# Nanobody substitutions against a STAS domain

The target is a STAS domain-containing protein from Gammaproteobacteria.

Target sequence: MSGARIVKRQQDELRVEGDLVFETVGPLLSEGVSLFGGGSRITIDLAGVGAIDSAGVALLLEWLSRARERGCSIAFRDVPDALWRIARLSNLDSLLPVAD

Starting nanobody, numbered sequentially along the chain: QVQLQESGGGLVEAGGSLRLSCLGSGLASDFLAVGWFRQAPGKEREFVASILLRVGYTNYADSVKGRFTISRDNAKNTVYLQMSSLKPEDTAVYYCAGLRRTGEVVWGQGTQVTVSS

A model of the two together, with the target as the first chain:
């Protein structure tokens, strides 16, 4: 089973690596949220993400919700084409903030 | 302690239909997603379908797309898998699994589906 992990690159930048699927996303949920500080802006780099299923989409949406609760702004960079396809099919593409 | 309970399995002729149910306390409020998985004898458990509970987005394995429909009834804390045009190769134990908001994944005990030719 391939793992997934979060790598802290800089104070306001995280990178996600590995597959974002049912088997891998659970630990990442709370780990990512623990890094969301009030008043901060965090870029989440997805260039290292492999396979993605609905649990992967659920993770990203939950991170957005939890960041909002904490007054933290998050945005995604290098969103994989597979994730965009899932987001467009579910009309969620407008909900995924993209970093410049 | 939250548990998921499947029901609705059974024996059905090829071409027939069944509806599976996945019931869990707090399923509508405390879960981010629910998935159906299946395991045939001697094989690894495989993904069948999933639903994102907040927005209703659904995803299906290619082998069941067009034949199976996942849905939810939040008032009943239940997720359904409607199976139609069943084939003998759909024979398996079907499990539901839920991703909780805490990150915990909860599995049901499984329900047998047998499709006879």
């Amino acid at each position: 089973m391939s793992g997934a992990r979060i790598v802290k690159r800089q104070q306001d930048e995280l990178r996600v690596e590995g597959d974002l699927v049912f088997e891998t996303v659970g630990p990442l949920l709370s780990e990512g949220v623990s890094l969301f500080g009030g008043g901060s802006r965090i870029t989440i780099d997805l260039a290292g993400v492999g396979a993605i299923d609905s649990a992967g989409v659920a993770l990203l949406l939950e991170w957005l919700s939890r960041a909002r609760e904490r007054g933290c702004s998050i945005a995604f960079r290098d969103v994989p084409d597979a994730l965009w396809r899932i987001a467009r099919l579910s009309n969620l593409d407008s909900l995924l903030p993209v970093a410049d | 302690q939250v548990q998921l309970q499947e029901s609705g399995g059974g024996l059905v002729e090829a071409g027939g239909s069944l509806r599976l149910s996945c019931l869990g306390s707090g399923l509508a409020s405390d879960f981010l997603a629910v998935g159906w998985f299946r395991q045939a004898p001697g094989k690894e458990r495989e993904f069948v379908a999933s639903i994102l509970l907040r927005v209703g987005y659904t995803n299906y394995a290619d082998s069941v797309k067009g034949r199976f429909t996942i849905s939810r009834d939040n008032a009943k804390n239940t997720v359904y898998l409607q199976m139609s045009s069943l084939k003998p190769e759909d024979t398996a134990v079907y499990y539901c699994a839920g991703l909780r908001r805490t990150g915990e994944v909860v599995w049901g005990q499984g329900t047998q589906v047998t499709v006879s030719s």

All structures and binding effects described here are computed predictions, not laboratory measurements.

## Round 1: N59T

Binder Asn59, in CDR2, only grazes target Ser54. The predicted verdict on N59T is a gain, and it enters the working design.

Thr59 hydrogen-bonds to target Ser54, and binder Ser50 now meets target Phe22. The compact threonine may fit this spot better, with the hydrogen bond only one possible contribution.

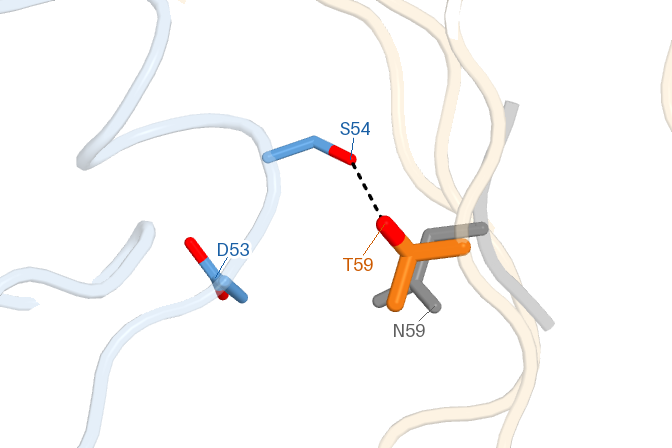
N59T beside target Asp53 and Ser54, with the old side chain gray, the new one orange and target residues blue. Throughout, dashed lines are the polar contacts of just the one model drawn; the discussion ignores those that don't recur across predictions.

## Round 2: L99I

Binder Leu99, in CDR3, lies against target Phe22, Val25 and Ala55. The computed affinity of L99I comes out behind the working design, so leucine stays.

Ile99 keeps the first two contacts but loses target Ala55. Although new contacts appear elsewhere, branching closer to the backbone probably suits this hydrophobic patch less well.

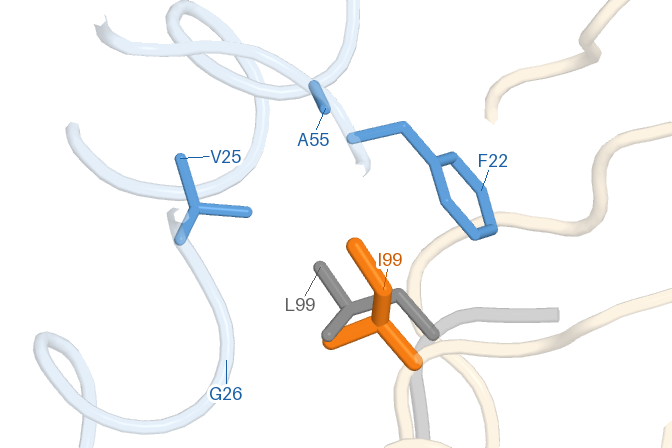
L99I near target Phe22, Val25 and Ala55.

## Round 3: S50I and R101S

Binder Ser50, in CDR2, touches target Phe22 and hydrogen-bonds to Ser54. Binder Arg101, in CDR3, forms a salt bridge with target Glu62 and a backbone hydrogen bond with the like-charged Arg66. With S50I and R101S installed, the binder is expected to be far inferior, and both are dropped.

The variant cannot be placed reliably on the target. Losing the hydroxyl or the salt bridge could be responsible, but the two effects cannot be separated.

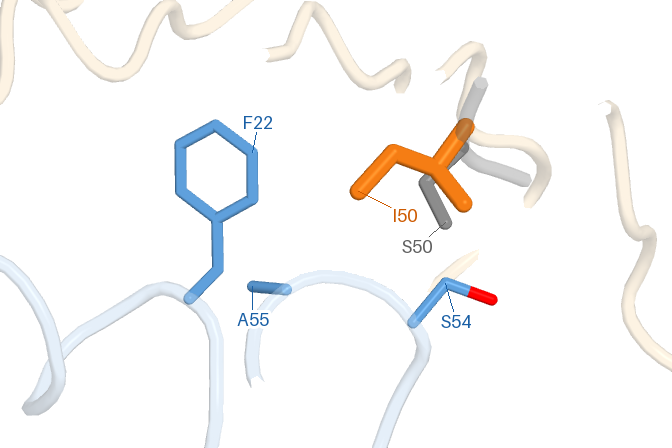
S50I with target Phe22, Ser54 and Ala55.

## Round 4: V34M and A97I

Binder Val34 in CDR1 and Ala97 in CDR3 each make marginal contact with target Phe22. The V34M and A97I variant is predicted to bind more tightly and becomes the working design.

Ile97 now rests against target Phe22, while Met34 remains peripheral. Binder Leu32, Ala33 and Phe37 gain contacts with target Ala58, Ser54 and Glu23, respectively, and binder Thr59 loses its hydrogen bond. Better burial of the aromatic ring is a plausible reason, though this round credits neither substitution alone.

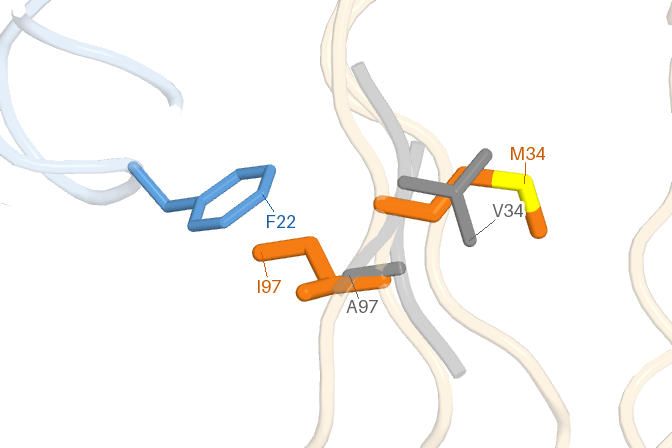
A97I and V34M around target Phe22.

## Round 5: G35A

Binder Gly35, in CDR1, scarcely reaches target Phe22. For G35A, modelled binding is lower, and glycine is retained.

The added methyl meets target Phe22, and binder Arg54 gains a salt bridge to target Glu62. However, binder Phe37 loses target Phe22, and binder Leu32 and Ala33 lose their recent gains. The methyl may displace the ring from a better seat.

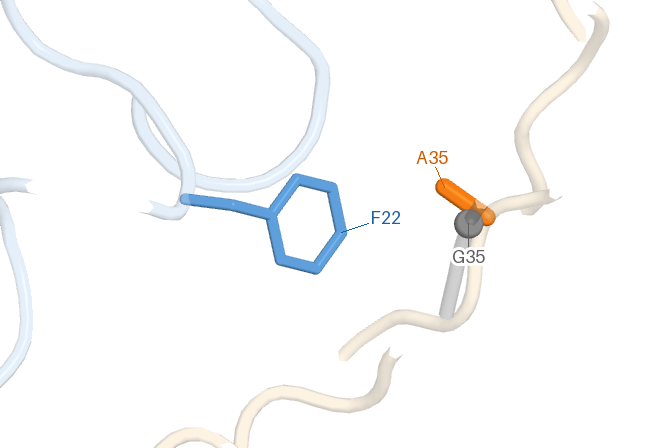
G35A next to target Phe22.

## Round 6: V55Y

Binder Val55, in CDR2, contacts target Leu92. V55Y is a predicted gain and is carried forward.

Tyr55 spans target Leu61 and Leu92. Its larger ring likely covers more of the hydrophobic surface these helical residues present.

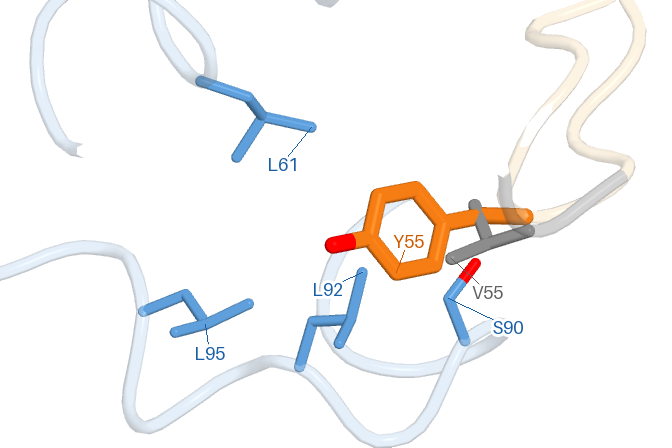
V55Y among target Leu61, Ser90, Leu92 and Leu95.

## Round 7: S50N

Binder Ser50 touches target Phe22 and hydrogen-bonds to both the backbone and side chain of target Ser54. Set against the working design, S50N falls far behind in predicted affinity and is discarded.

Asn50 hydrogen-bonds to target Asp53 and Ser54 but loses the bond to the Ser54 backbone. The site seems to need the size and geometry of serine, beyond polarity alone.

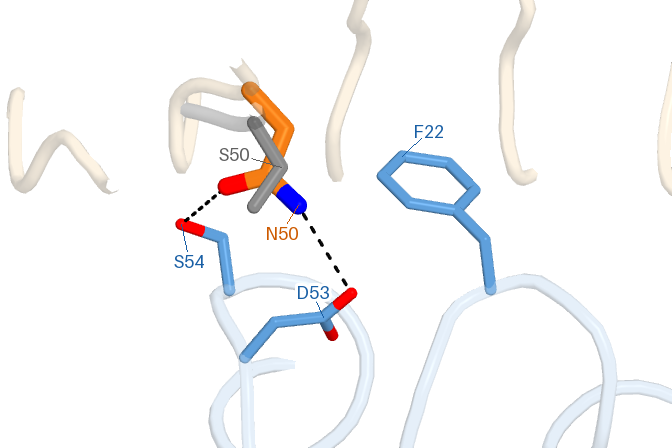
S50N with target Phe22, Asp53 and Ser54.

## Round 8: V105N

Binder Val105, in CDR3, only brushes target Phe22. With V105N in place, the model predicts a superior binder, and the substitution is kept.

Asn105 hydrogen-bonds to the backbone of target Phe22. The amide probably helps by satisfying a polar group that valine cannot.

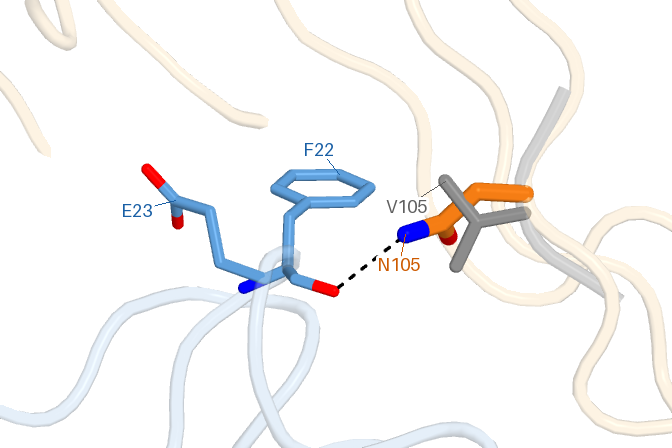
V105N beside target Phe22 and Glu23.

## Round 9: Y57F

Binder Tyr57, in CDR2, lies on target Val57 and Ile86 and makes a backbone hydrogen bond with target Ser54. Y57F is computed to be on par with the working design, which keeps tyrosine.

Phe57 preserves those interactions and adds packing against target Ser54, Leu83 and Leu92. The hydroxyl appears dispensable, and the extra contacts bring no evident benefit.

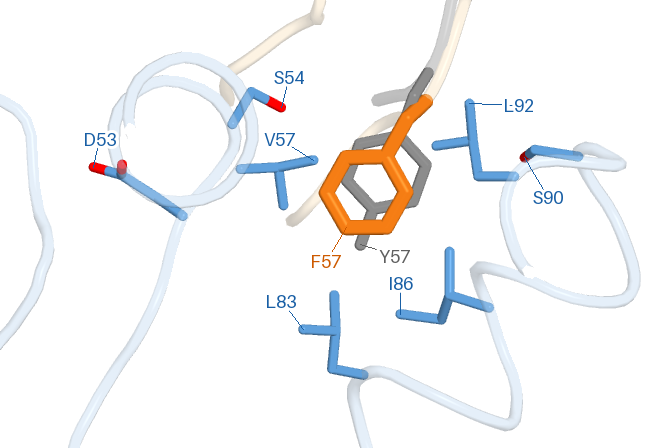
Y57F among target Ser54, Val57, Leu83, Ile86 and Leu92.

## Round 10: T59N and I97A

Binder Thr59 now sits against target Asp53, and binder Ile97 against target Phe22. For T59N with I97A, which restore the starting residues, predicted binding is much lower. Neither is adopted.

Asn59 keeps the target Asp53 contact and adds a hydrogen bond to the backbone of target Ile52, while Ala97 hardly reaches target Phe22. Uncovering that ring may be costly, but this pair alone cannot apportion the loss.

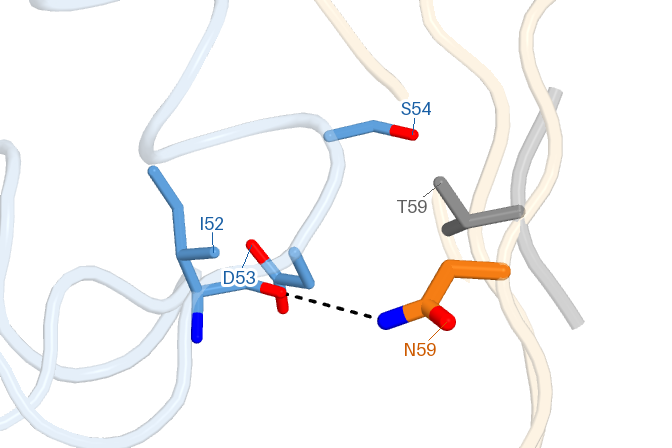
T59N near target Ile52, Asp53 and Ser54.

## Round 11: M34I

Binder Met34 has only a glancing contact with target Phe22. The computed verdict on M34I is a large loss, so methionine stays.

Ile34 is similarly peripheral, but packing is lost between binder Tyr57 and target Val57, and between binder Arg101 and target Glu62. Direct contacts at position 34 do not explain the result; methionine may support the binding loops from within.

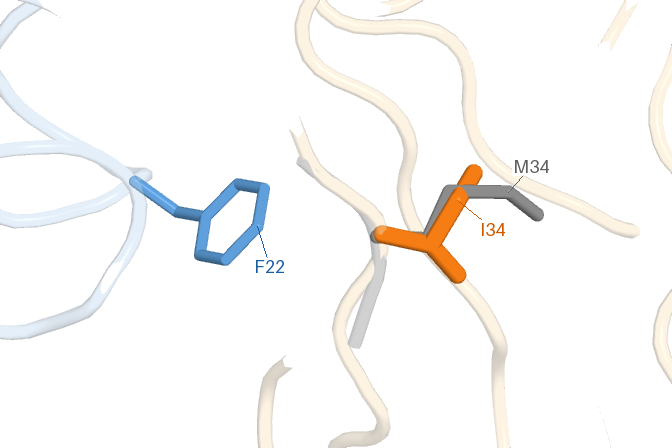
M34I with target Phe22.

## Round 12: T59N

Binder Thr59, which touches target Asp53, now changes alone. The predicted affinity of T59N trails the working design, and threonine remains.

Asn59 also touches target Asp53, so the contacts leave the preference unexplained. The loss is smaller than in round 10, suggesting that binder Ile97 makes its own contribution.

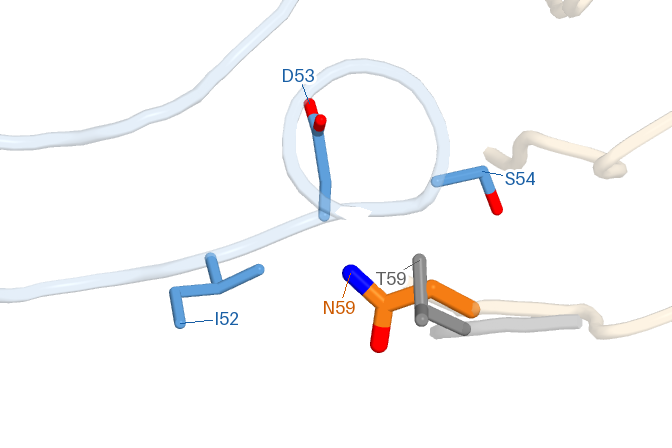
T59N beside target Ile52, Asp53 and Ser54.

## Round 13: G98A

Binder Gly98, in CDR3, lies at the fringe of target Phe22. With G98A installed, the binder is expected to be about equivalent, and the working design is unchanged.

Ala98 still makes little contact. Despite a few new interactions elsewhere, the methyl seems merely tolerated.

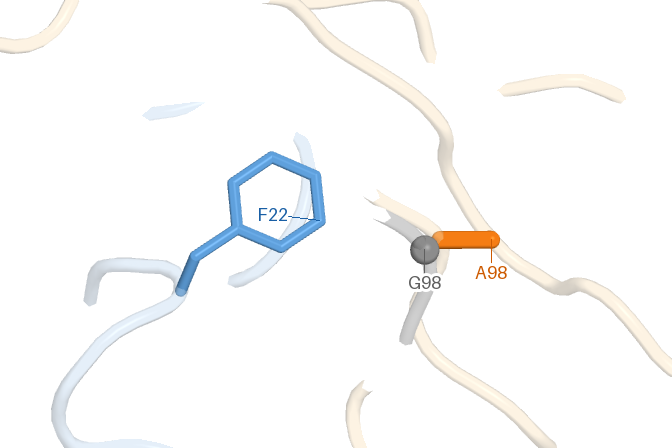
G98A near target Phe22.

## Round 14: S50D and Y57K

Binder Ser50 and Tyr57 both hydrogen-bond to target Ser54, and between them touch target Phe22, Val57 and Ile86. The S50D and Y57K variant is predicted to bind far more loosely and is set aside.

No dependable bound arrangement emerges. Aspartate might be repelled by target Asp53, and lysine would bring charge to a hydrophobic patch, but either explanation is conjecture.

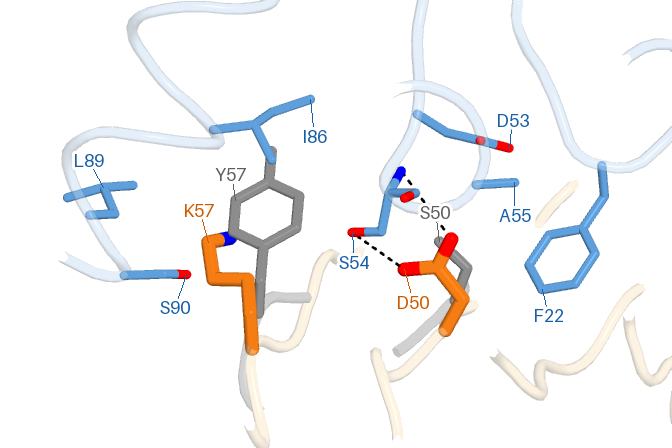
S50D and Y57K with target Phe22, Asp53, Ser54 and Ile86.

## Round 15: S50T and Y57H

The same binder residues, Ser50 by target Phe22 and Ser54 and Tyr57 on target Val57 and Ile86, take milder substitutions. For S50T with Y57H, modelled binding is much lower, and both are rejected.

Thr50 keeps the hydrogen bonds and touches target Asp53, which binder Phe47 no longer reaches. His57 retains target Ile86 but loses Val57. Crowding at binder position 50, a smaller and more polar ring at 57, or both could account for this.

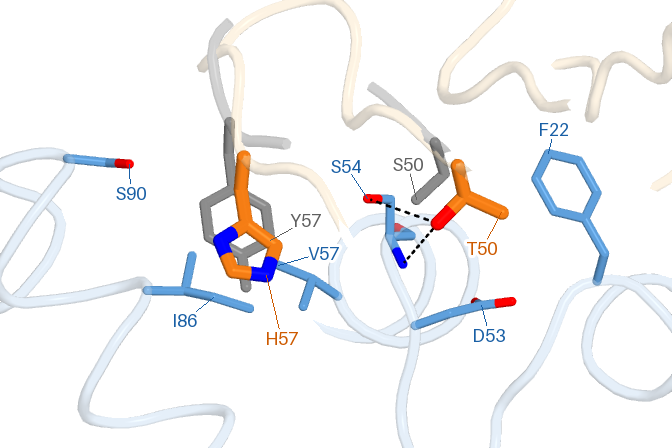
Y57H and S50T among target Phe22, Asp53, Ser54, Val57 and Ile86.

## Round 16: Y55M

Binder Tyr55 covers target Leu61 and Leu92. The predicted verdict on Y55M is neutral, and tyrosine stays.

Met55 contacts target Ile86 instead. One hydrophobic contact apparently can stand in for others here, given a side chain with enough reach.

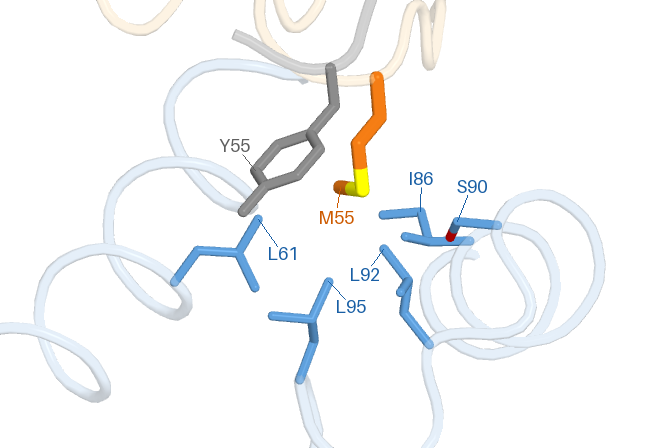
Y55M near target Leu61, Ile86 and Leu92.

## Round 17: T58D

Binder Thr58, in CDR2, only skims target Ser54. The computed affinity of T58D comes out about even with the working design, so it is not taken up.

Asp58 is just as marginal, which probably explains why the added charge matters little.

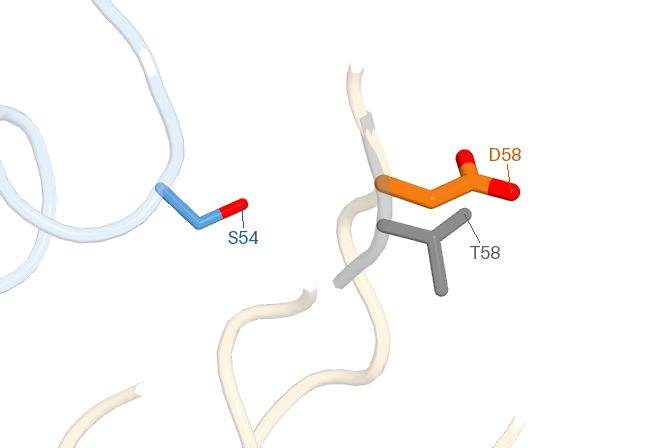
T58D beside target Ser54.

## Final design

The best design is the one from round 8, carrying V34M, V55Y, N59T, A97I and V105N. It is predicted to bind far better than the start, and its interface is modelled with confidence.

Final sequence: QVQLQESGGGLVEAGGSLRLSCLGSGLASDFLAMGWFRQAPGKEREFVASILLRYGYTTYADSVKGRFTISRDNAKNTVYLQMSSLKPEDTAVYYCIGLRRTGENVWGQGTQVTVSS

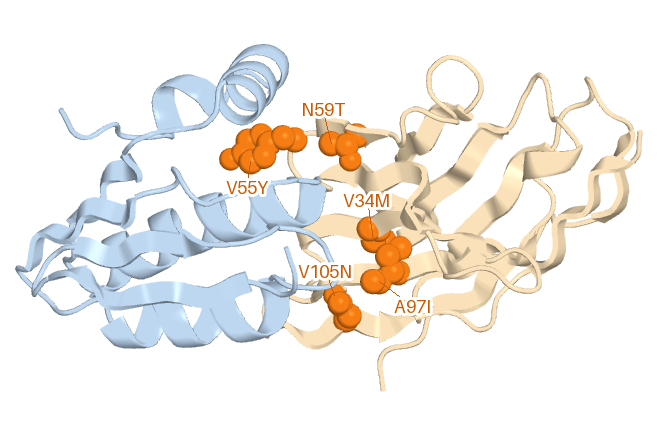
The whole final complex, with the target pale blue, the binder pale orange and side chains that differ from the start as orange spheres.

## What this target wants from a binder

The predictions favor a hydrophobic cradle for target Phe22, built from binder Ala33, Phe37, Ile97 and Leu99, with Asn105 hydrogen-bonding to the target backbone. Beside target Asp53 and Ser54, they favor small hydroxyl side chains: serine at binder position 50 and threonine at 59.

Target Val57, Leu61, Ile86 and Leu92 suit large, mostly nonpolar partners, with tyrosine or methionine at binder position 55 and tyrosine or phenylalanine at 57. Binder Arg101 pairs with target Glu62 and Glu69, though its contribution is never isolated.

In the binder, the predictions argue against alanine at 35 or 97, isoleucine at 34 or 99, and asparagine at 50 or 59. Every variant that replaces Ser50 fares far worse, although only S50N tests that position alone. Lysine and histidine at 57 appear only in those losing combinations, so their individual effects remain uncertain.